# A nanobody against a glutaredoxin domain from Tinduovirus TIN3

The surface covered by this nanobody consisted of an exposed stretch of beta strand, a neighbouring helix end and loop, and part of a helix near the C-terminus. It belonged to a glutaredoxin domain-containing protein from Tinduovirus TIN3. All structures here were computed, and every effect on binding came from a calculation rather than an experiment.

Target sequence: MKITVFTLPDCAPCSQVKADLNTLGLEFEEVPARENRERWESVVARFPSDRKTGLPCTLIEDGDRTNFIVGWYTGYKDAVKRMTNGE

Starting nanobody: QVQLVESGGGSVQPGESLRLSCQASGRGSNFDEMAWYRQAPGKQRELVARISRGGDTKYGDSAWGRFTISRDNTRNTVYLQMTSLNVEDTAVYYCNGVNPDPRHKEILNGYWGRGTQVTVSS

In silico complex, binder last:
Amino acid sequence: MKITVFTLPDCAPCSQVKADLNTLGLEFEEVPARENRERWESVVARFPSDRKTGLPCTLIEDGDRTNFIVGWYTGYKDAVKRMTNGE
Amino acid sequence: QVQLVESGGGSVQPGESLRLSCQASGRGSNFDEMAWYRQAPGKQRELVARISRGGDTKYGDSAWGRFTISRDNTRNTVYLQMTSLNVEDTAVYYCNGVNPDPRHKEILNGYWGRGTQVTVSS
């Protein structure tokens, strides 16, 4: 299982994402989107064409399954816990 | 348990055509978006083509004008018709499906197939 967080500088929601992942004891790769444009665009291309994308974006990869969480919200930590504990 | 199973890969000569198929099955496999990606040795996986449930398409730069994506929602299958193949098209081609989580609006669920090899050589 691999967790990647695409981030921006000076980004309060990005700080919340990282804090929640640290509280869960989960390792992740932080990828600043501006310095990694091709990698970020490859993720954006996987979204449905009628869906807005945004940063931060959490990518959770486990075998052939990939989940994306757009942004940060109050339920973020619970959603990650569900995805990493048997979903 | 969602499964995506690709078929139709093989070896061909430059200028020939191939048709790839990917059948989705399992609960949650009615995808909003289905796509073909490919990965050549030493390269990153790149978009070839994608198609929405309603039939809207987008093509990657390498596929534009030569490849056609289509889907049959009654068979839960996506196709890639490849024409005018050249050696640079040699890669493993992967099927991908993505849809919104039914319970959580911030979440997208994505799935990959195991891939099918396409080899173009003279």

Residues are numbered sequentially along each chain, not by an antibody scheme. Each round mutated the baseline, meaning the best design up to that point.

## CDR3 along the target strand

Round 1 changed Gly110 to Ala in the binder's CDR3, and the predicted result was a setback. Gly110 had made a backbone-to-backbone hydrogen bond with target Thr66, one of a series pairing CDR3 with the target strand. The Ala variant could not be placed reliably, so its contacts were unknown. Even a methyl group may have been awkward so close to the strand. The baseline stayed.

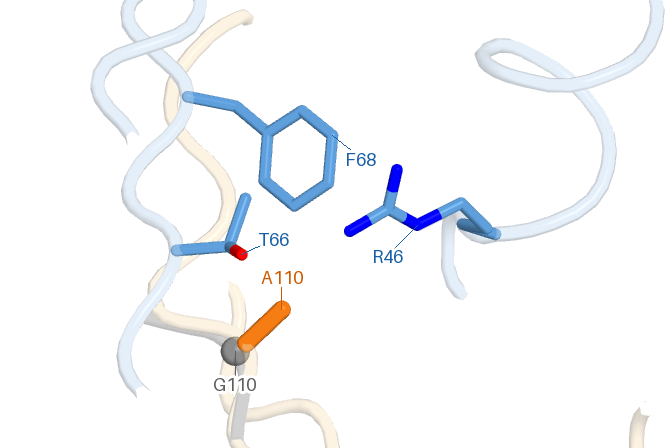
Gly110 to Ala, overlaid on the earlier pose near Arg46, Thr66 and Phe68, with the old side chain gray, the new one orange and target residues blue. Here and below, any dashes link polar atoms that lie close in one sampled model; only those that persist from model to model count as bonds in the text.

In round 2, Leu108 to Tyr in CDR3 greatly boosted predicted binding. Leu had rested against target Phe47, Pro48, Arg51 and Phe68. Tyr kept both phenylalanine contacts and the backbone bond to Phe68, reached Val70, and packed against and hydrogen-bonded to Ser49. Binder Val98 also came against Phe47, while binder Arg50 lost its bond to that residue's backbone. An aromatic ring with a polar tip plausibly suited a hydrophobic patch bordered by a polar loop. This became the baseline.

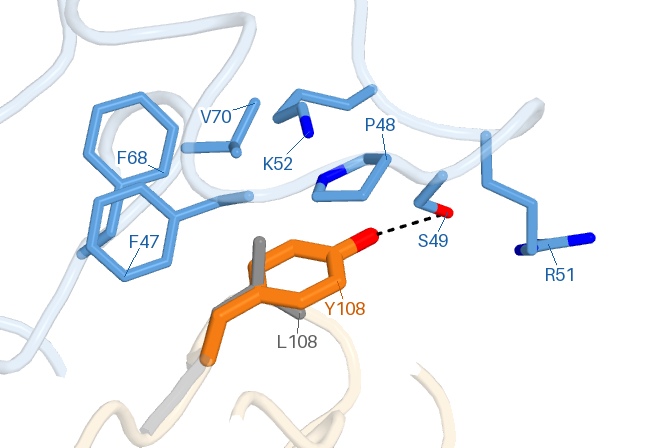
Leu108 to Tyr, with target Phe47, Pro48, Ser49, Arg51, Phe68 and Val70.

Round 3 combined Glu106 to Ile with Tyr108 to Asp, and the modelled interaction was severely undermined. Binder Glu106 had paired with the backbone of target Val70 and leaned on Tyr73, while Tyr108 had covered the phenylalanines. No trustworthy arrangement emerged for the variant. A short, charged Asp would be a poor partner for aromatic rings, but neither mutation was tested alone. Both were dropped.

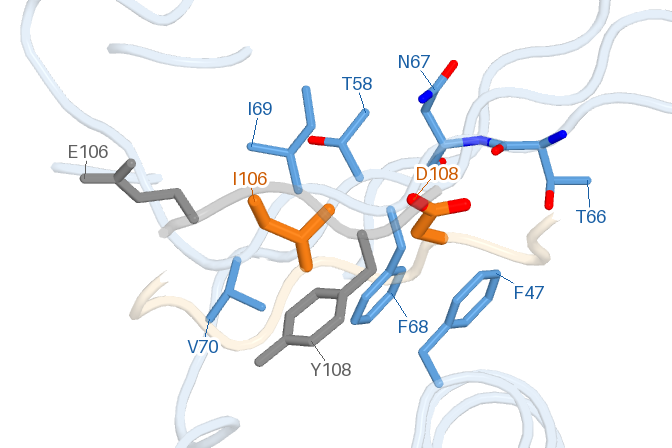
Glu106 to Ile and Tyr108 to Asp, overlaid on the earlier pose near target Phe47, Phe68, Ile69 and Val70.

In round 4, the Val98 to Ile mutation at the start of CDR3 compromised predicted affinity. Val had touched target Phe47, whereas Ile lay against Pro48 and Phe68. Binder Arg50 regained its bond to Phe47, but framework Tyr37 lost contact with target Arg46, and Gly110 lost an extra hydrogen bond to Thr66. The added carbon seemed to disturb the fit of its neighbours, and Val stayed.

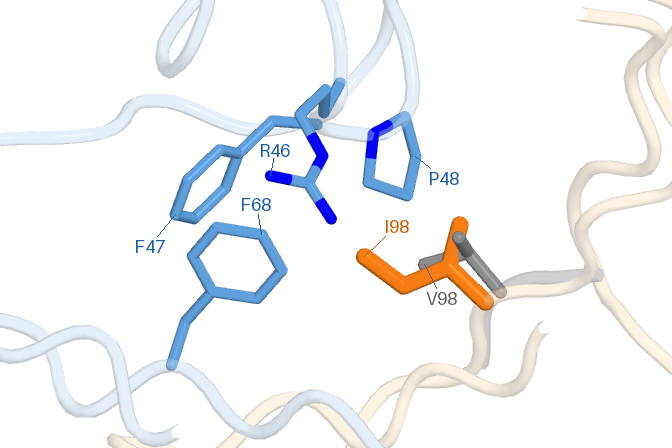
Val98 to Ile, with target Arg46, Phe47, Pro48 and Phe68.

## The flanks of the paired CDR3 segment

Carrying Glu106 to Gly and Tyr111 to Arg, the round 5 binder was predicted to bind far better than the baseline. Gly106 gave up the contact with target Tyr73, kept the backbone pairing with Val70, and added a hydrogen bond from its backbone to Tyr76. Binder Tyr111 had lain against target Arg65, and Arg111 touched both Asp64 and Arg65, despite sharing the latter's charge.

Removing the Glu side chain may have let the loop settle, and Arg may have benefited from the acidic Asp64, but this round could not divide the credit. Both mutations entered the baseline.

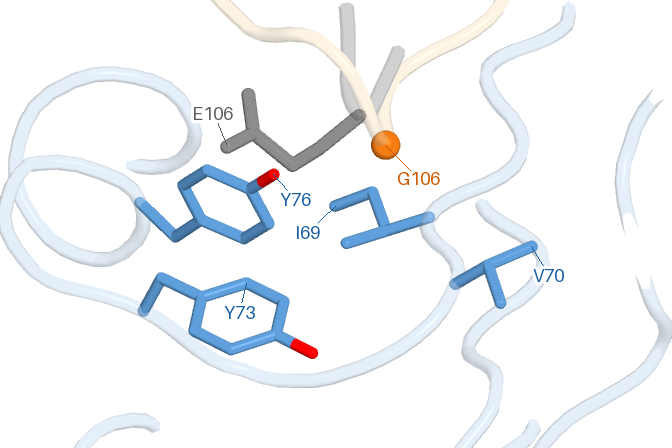
Glu106 to Gly, with target Ile69, Val70, Tyr73 and Tyr76.

Round 6 changed Lys105 to Arg in CDR3, a neutral change by prediction. Lys105 had hydrogen-bonded to target Arg51 through its backbone. The new Arg lacked that bond and put its positive charge near Arg51, apparently at little cost. Lys was kept.

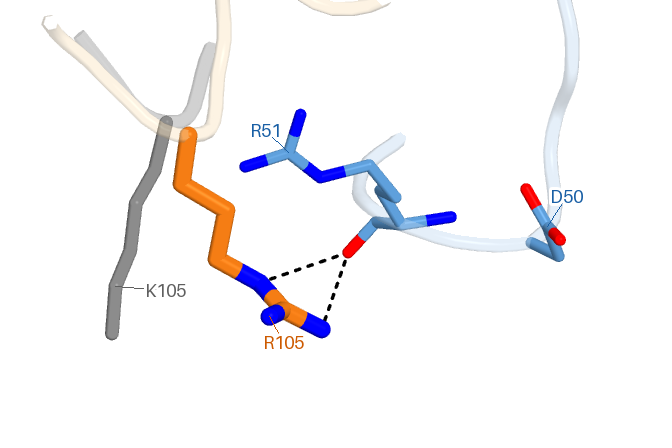
Lys105 to Arg, with target Asp50 and Arg51.

In round 7, Val98 to Ser reduced predicted binding. In this baseline, Val touched target Phe47 and Pro48. Ser kept only Phe47 of the two and hydrogen-bonded to the backbone of Arg46, as did binder Tyr37, while binder Trp112 gained contact with Arg46. These additions evidently did not make up for the lost hydrophobic bulk. Together with the Ile result, this suggested that both size and nonpolar character mattered, and Val remained.

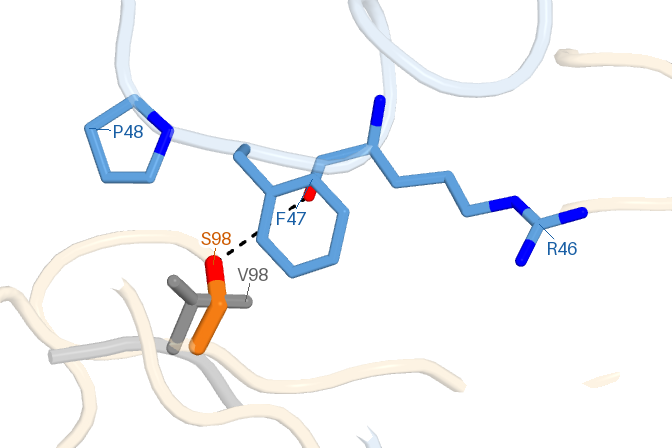
Val98 to Ser, with target Arg46, Phe47 and Pro48.

With Lys105 to Leu in round 8, the modelled interaction was essentially undisturbed. The backbone bond to target Arg51 disappeared, and Leu only grazed Arg51 and Tyr76. Neither that bond nor the positive charge appeared to contribute much. The baseline was unchanged.

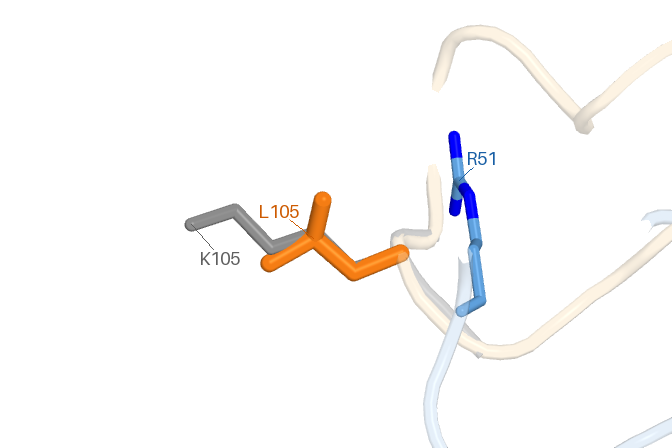
Lys105 to Leu, with target Arg51.

In round 9, the Gly106 to Ser mutation spared predicted affinity. Ser preserved the backbone pairing with target Val70, touched that residue and added a hydrogen bond to its backbone, but the bond to Tyr76 was gone. The exchange seemed roughly even, suggesting room for a small side chain. Gly was retained.

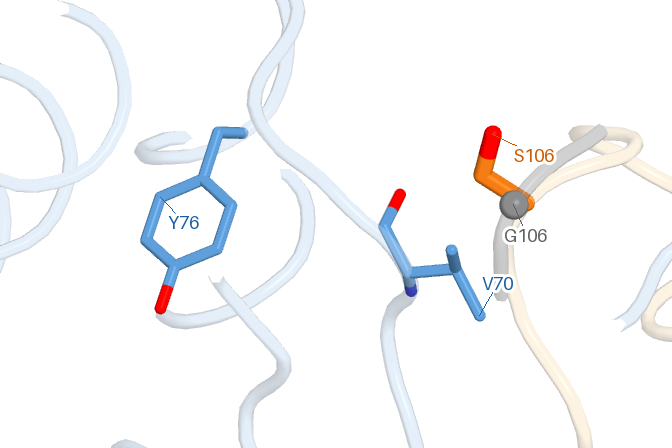
Gly106 to Ser, with target Val70 and Tyr76.

## The phenylalanine patch and its rim

Carrying Val98 to Ile and Arg111 to Lys, the round 10 binder was expected to bind far worse than the baseline. Ile98 left target Phe47 and Pro48 for Arg46. Lys111 formed a salt bridge with target Asp64 but no longer touched Arg65, and binder Trp112 gained a hydrogen bond to Thr66. Ile had already been unfavorable alone in an earlier baseline, so it probably contributed, while the effect of Lys remained unresolved. The salt bridge did not rescue the pair, which was discarded.

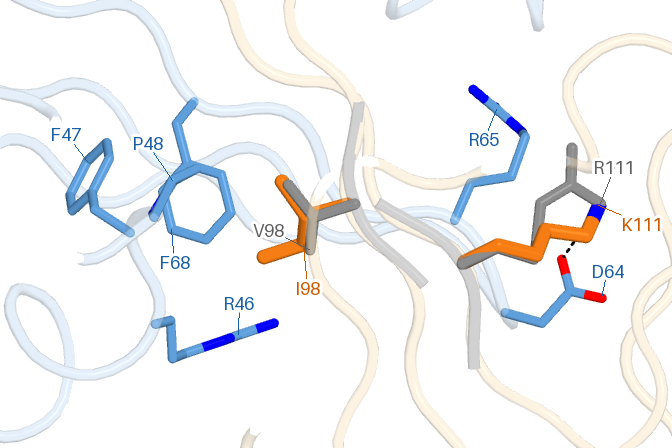
Val98 to Ile and Arg111 to Lys, with target Arg46, Phe47, Pro48, Asp64, Arg65 and Phe68.

Round 11 changed Lys105 to Val, and the prediction was neutral. Val made the same backbone hydrogen bond to target Arg51 as Lys had. A main-chain contact needs no particular side chain, which fitted the tolerance seen here. Lys stayed.

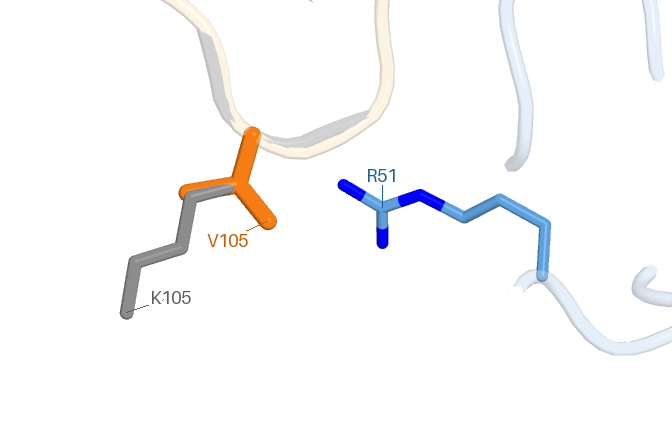
Lys105 to Val, with target Arg51.

In round 12, Gly110 to Tyr sharply reduced predicted binding. Tyr kept the backbone pairing with target Thr66, packed against Phe47, Thr66 and Phe68, and hydrogen-bonded to the backbone of Pro48. The binder's Tyr37, Gln44 and Arg50 also gained contacts. However, binder Val98 lost Phe47, and Tyr108 lost both Phe47 and Pro48. The new ring appeared to displace side chains that already fitted the patch, so its many contacts were a poor trade. Gly stayed.

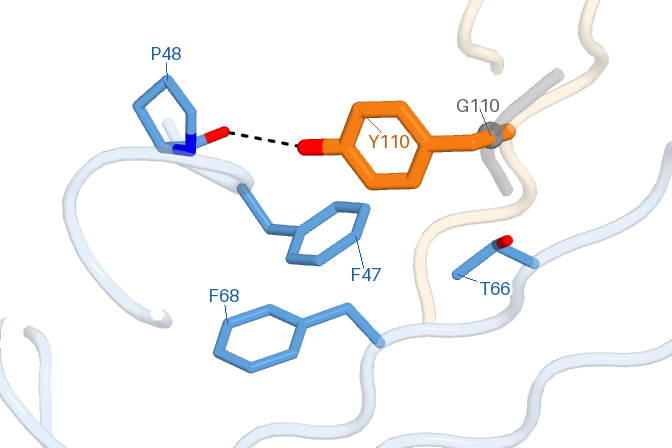
Gly110 to Tyr, with target Phe47, Pro48, Thr66 and Phe68.

Round 13 reverted Tyr108 to Leu, which badly undermined the modelled interaction. In this baseline, Tyr touched target Phe47, Pro48, Arg51 and Phe68 and hydrogen-bonded to Arg51. Leu held only the two phenylalanines and the backbone bond to Phe68. Binder Arg50 recovered its bond to Phe47, but Val98 lost Phe47 and Asn109 lost its hydrogen bond to target Asn67. As in round 2, the larger ring seemed to support the surrounding contacts as well as its own. Tyr remained.

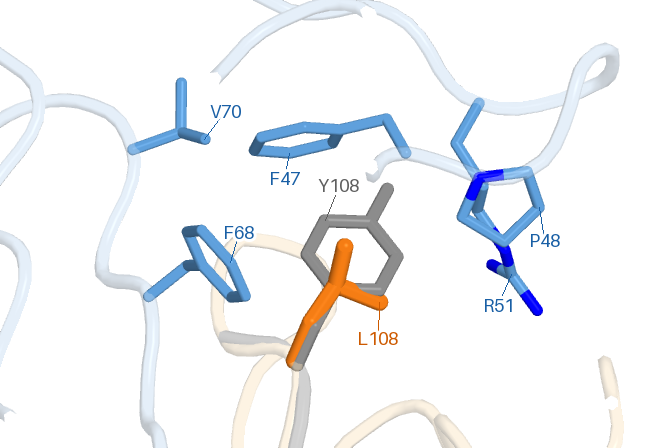
Tyr108 to Leu, with target Phe47, Pro48, Arg51, Phe68 and Val70.

In round 14, the paired mutations Lys105 to Ser and Arg111 to Tyr compromised predicted affinity. Ser105 kept the backbone bond to target Arg51, while Tyr111 touched target Arg65 but lost Asp64. Since position 105 had tolerated other substitutions, removing Arg from beside the acidic Asp64 was the likelier cause, although it was not isolated. Neither mutation was kept.

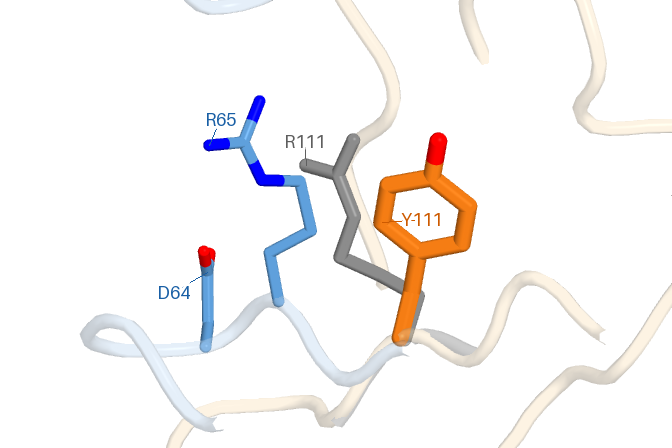
Arg111 to Tyr, with target Asp64 and Arg65.

## CDR1 and CDR3 around target Phe47 and Pro48

Carrying Glu33 to His in CDR1, the round 15 binder was predicted to bind better than the baseline. Glu33 had by then only brushed target Pro48, whereas His packed against it. A flat imidazole ring plausibly made a better partner for proline than a carboxylate did. Although binder Tyr108 lost its packing against target Arg51, the variant became the baseline.

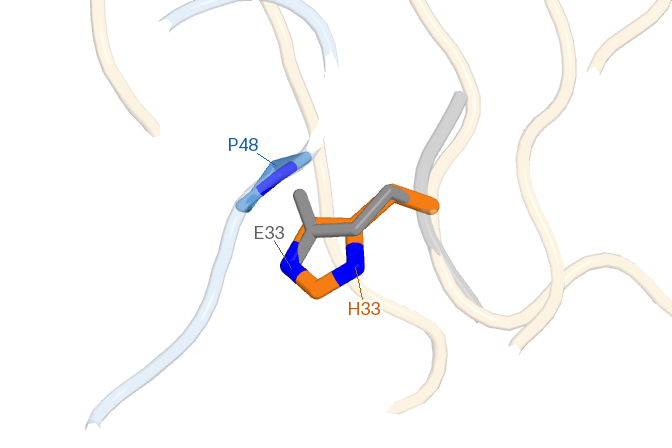
Glu33 to His, with target Pro48.

Round 16 changed Gly110 to Thr, a large predicted setback. Like Gly, Thr paired with the backbone of target Thr66 and made a further hydrogen bond to that residue. It also pressed against Phe47, and binder Tyr37 gained a bond to the backbone of Arg46, but binder Val98 again lost Phe47. With Ala, Tyr and Thr all unfavorable, the simplest inference was that this position had no room for a side chain. The mutation was dropped.

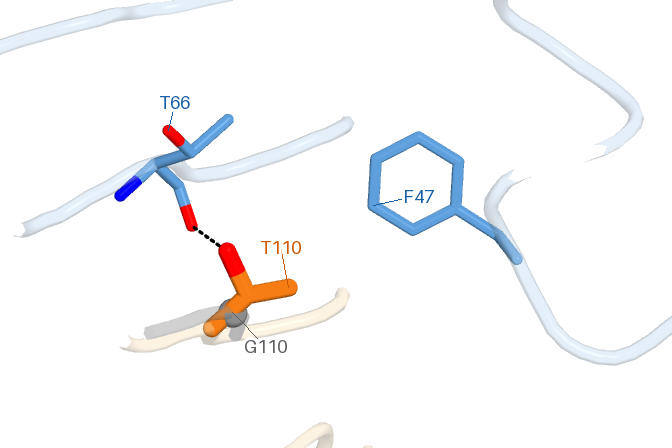
Gly110 to Thr, with target Phe47 and Thr66.

## The resulting interface

The best design came from round 15 and carried Glu33 to His, Glu106 to Gly, Leu108 to Tyr and Tyr111 to Arg. It was predicted to bind far better than the starting nanobody, with a confidently modelled interface.

Final nanobody: QVQLVESGGGSVQPGESLRLSCQASGRGSNFDHMAWYRQAPGKQRELVARISRGGDTKYGDSAWGRFTISRDNTRNTVYLQMTSLNVEDTAVYYCNGVNPDPRHKGIYNGRWGRGTQVTVSS

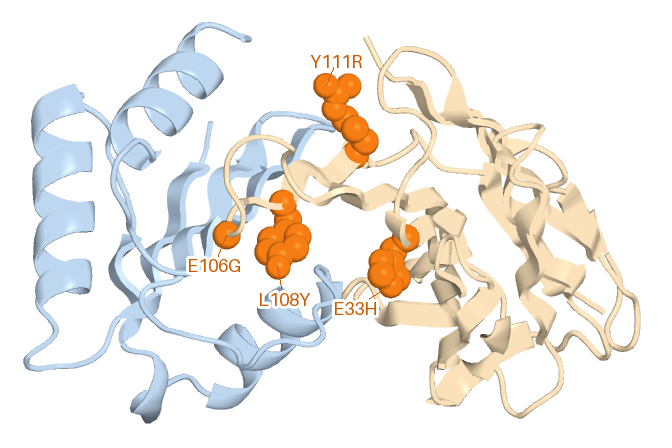
The whole final complex, with the target pale blue, the binder pale orange and the side chains that differ from the start as orange spheres.

The predictions favored a CDR3 lying along the target strand, with binder positions 106, 108, 110 and 112 pairing through their backbones with target Val70, Phe68, Thr66 and Asp64. Over target Phe47 and Phe68, they favored Tyr at 108, compact hydrophobic Val at 98 and Gly at 110. A His ring at 33 suited target Pro48.

At the flanks, the preferred designs had a small residue, Gly or Ser, at 106 and Arg at 111 beside target Asp64, though the gain from each was never separated. Position 105 accepted Lys, Arg, Leu and Val alike. Binder Ile107 lay against target Ile69, Tyr76 and Met83, and Asn109 bonded to Asn67, but neither was varied.

The predictions argued against a side chain at 110, Ile or Ser at 98, and Leu or, less certainly, Asp at 108. Above all, they disfavored new contacts gained by disrupting the packing around target Phe47.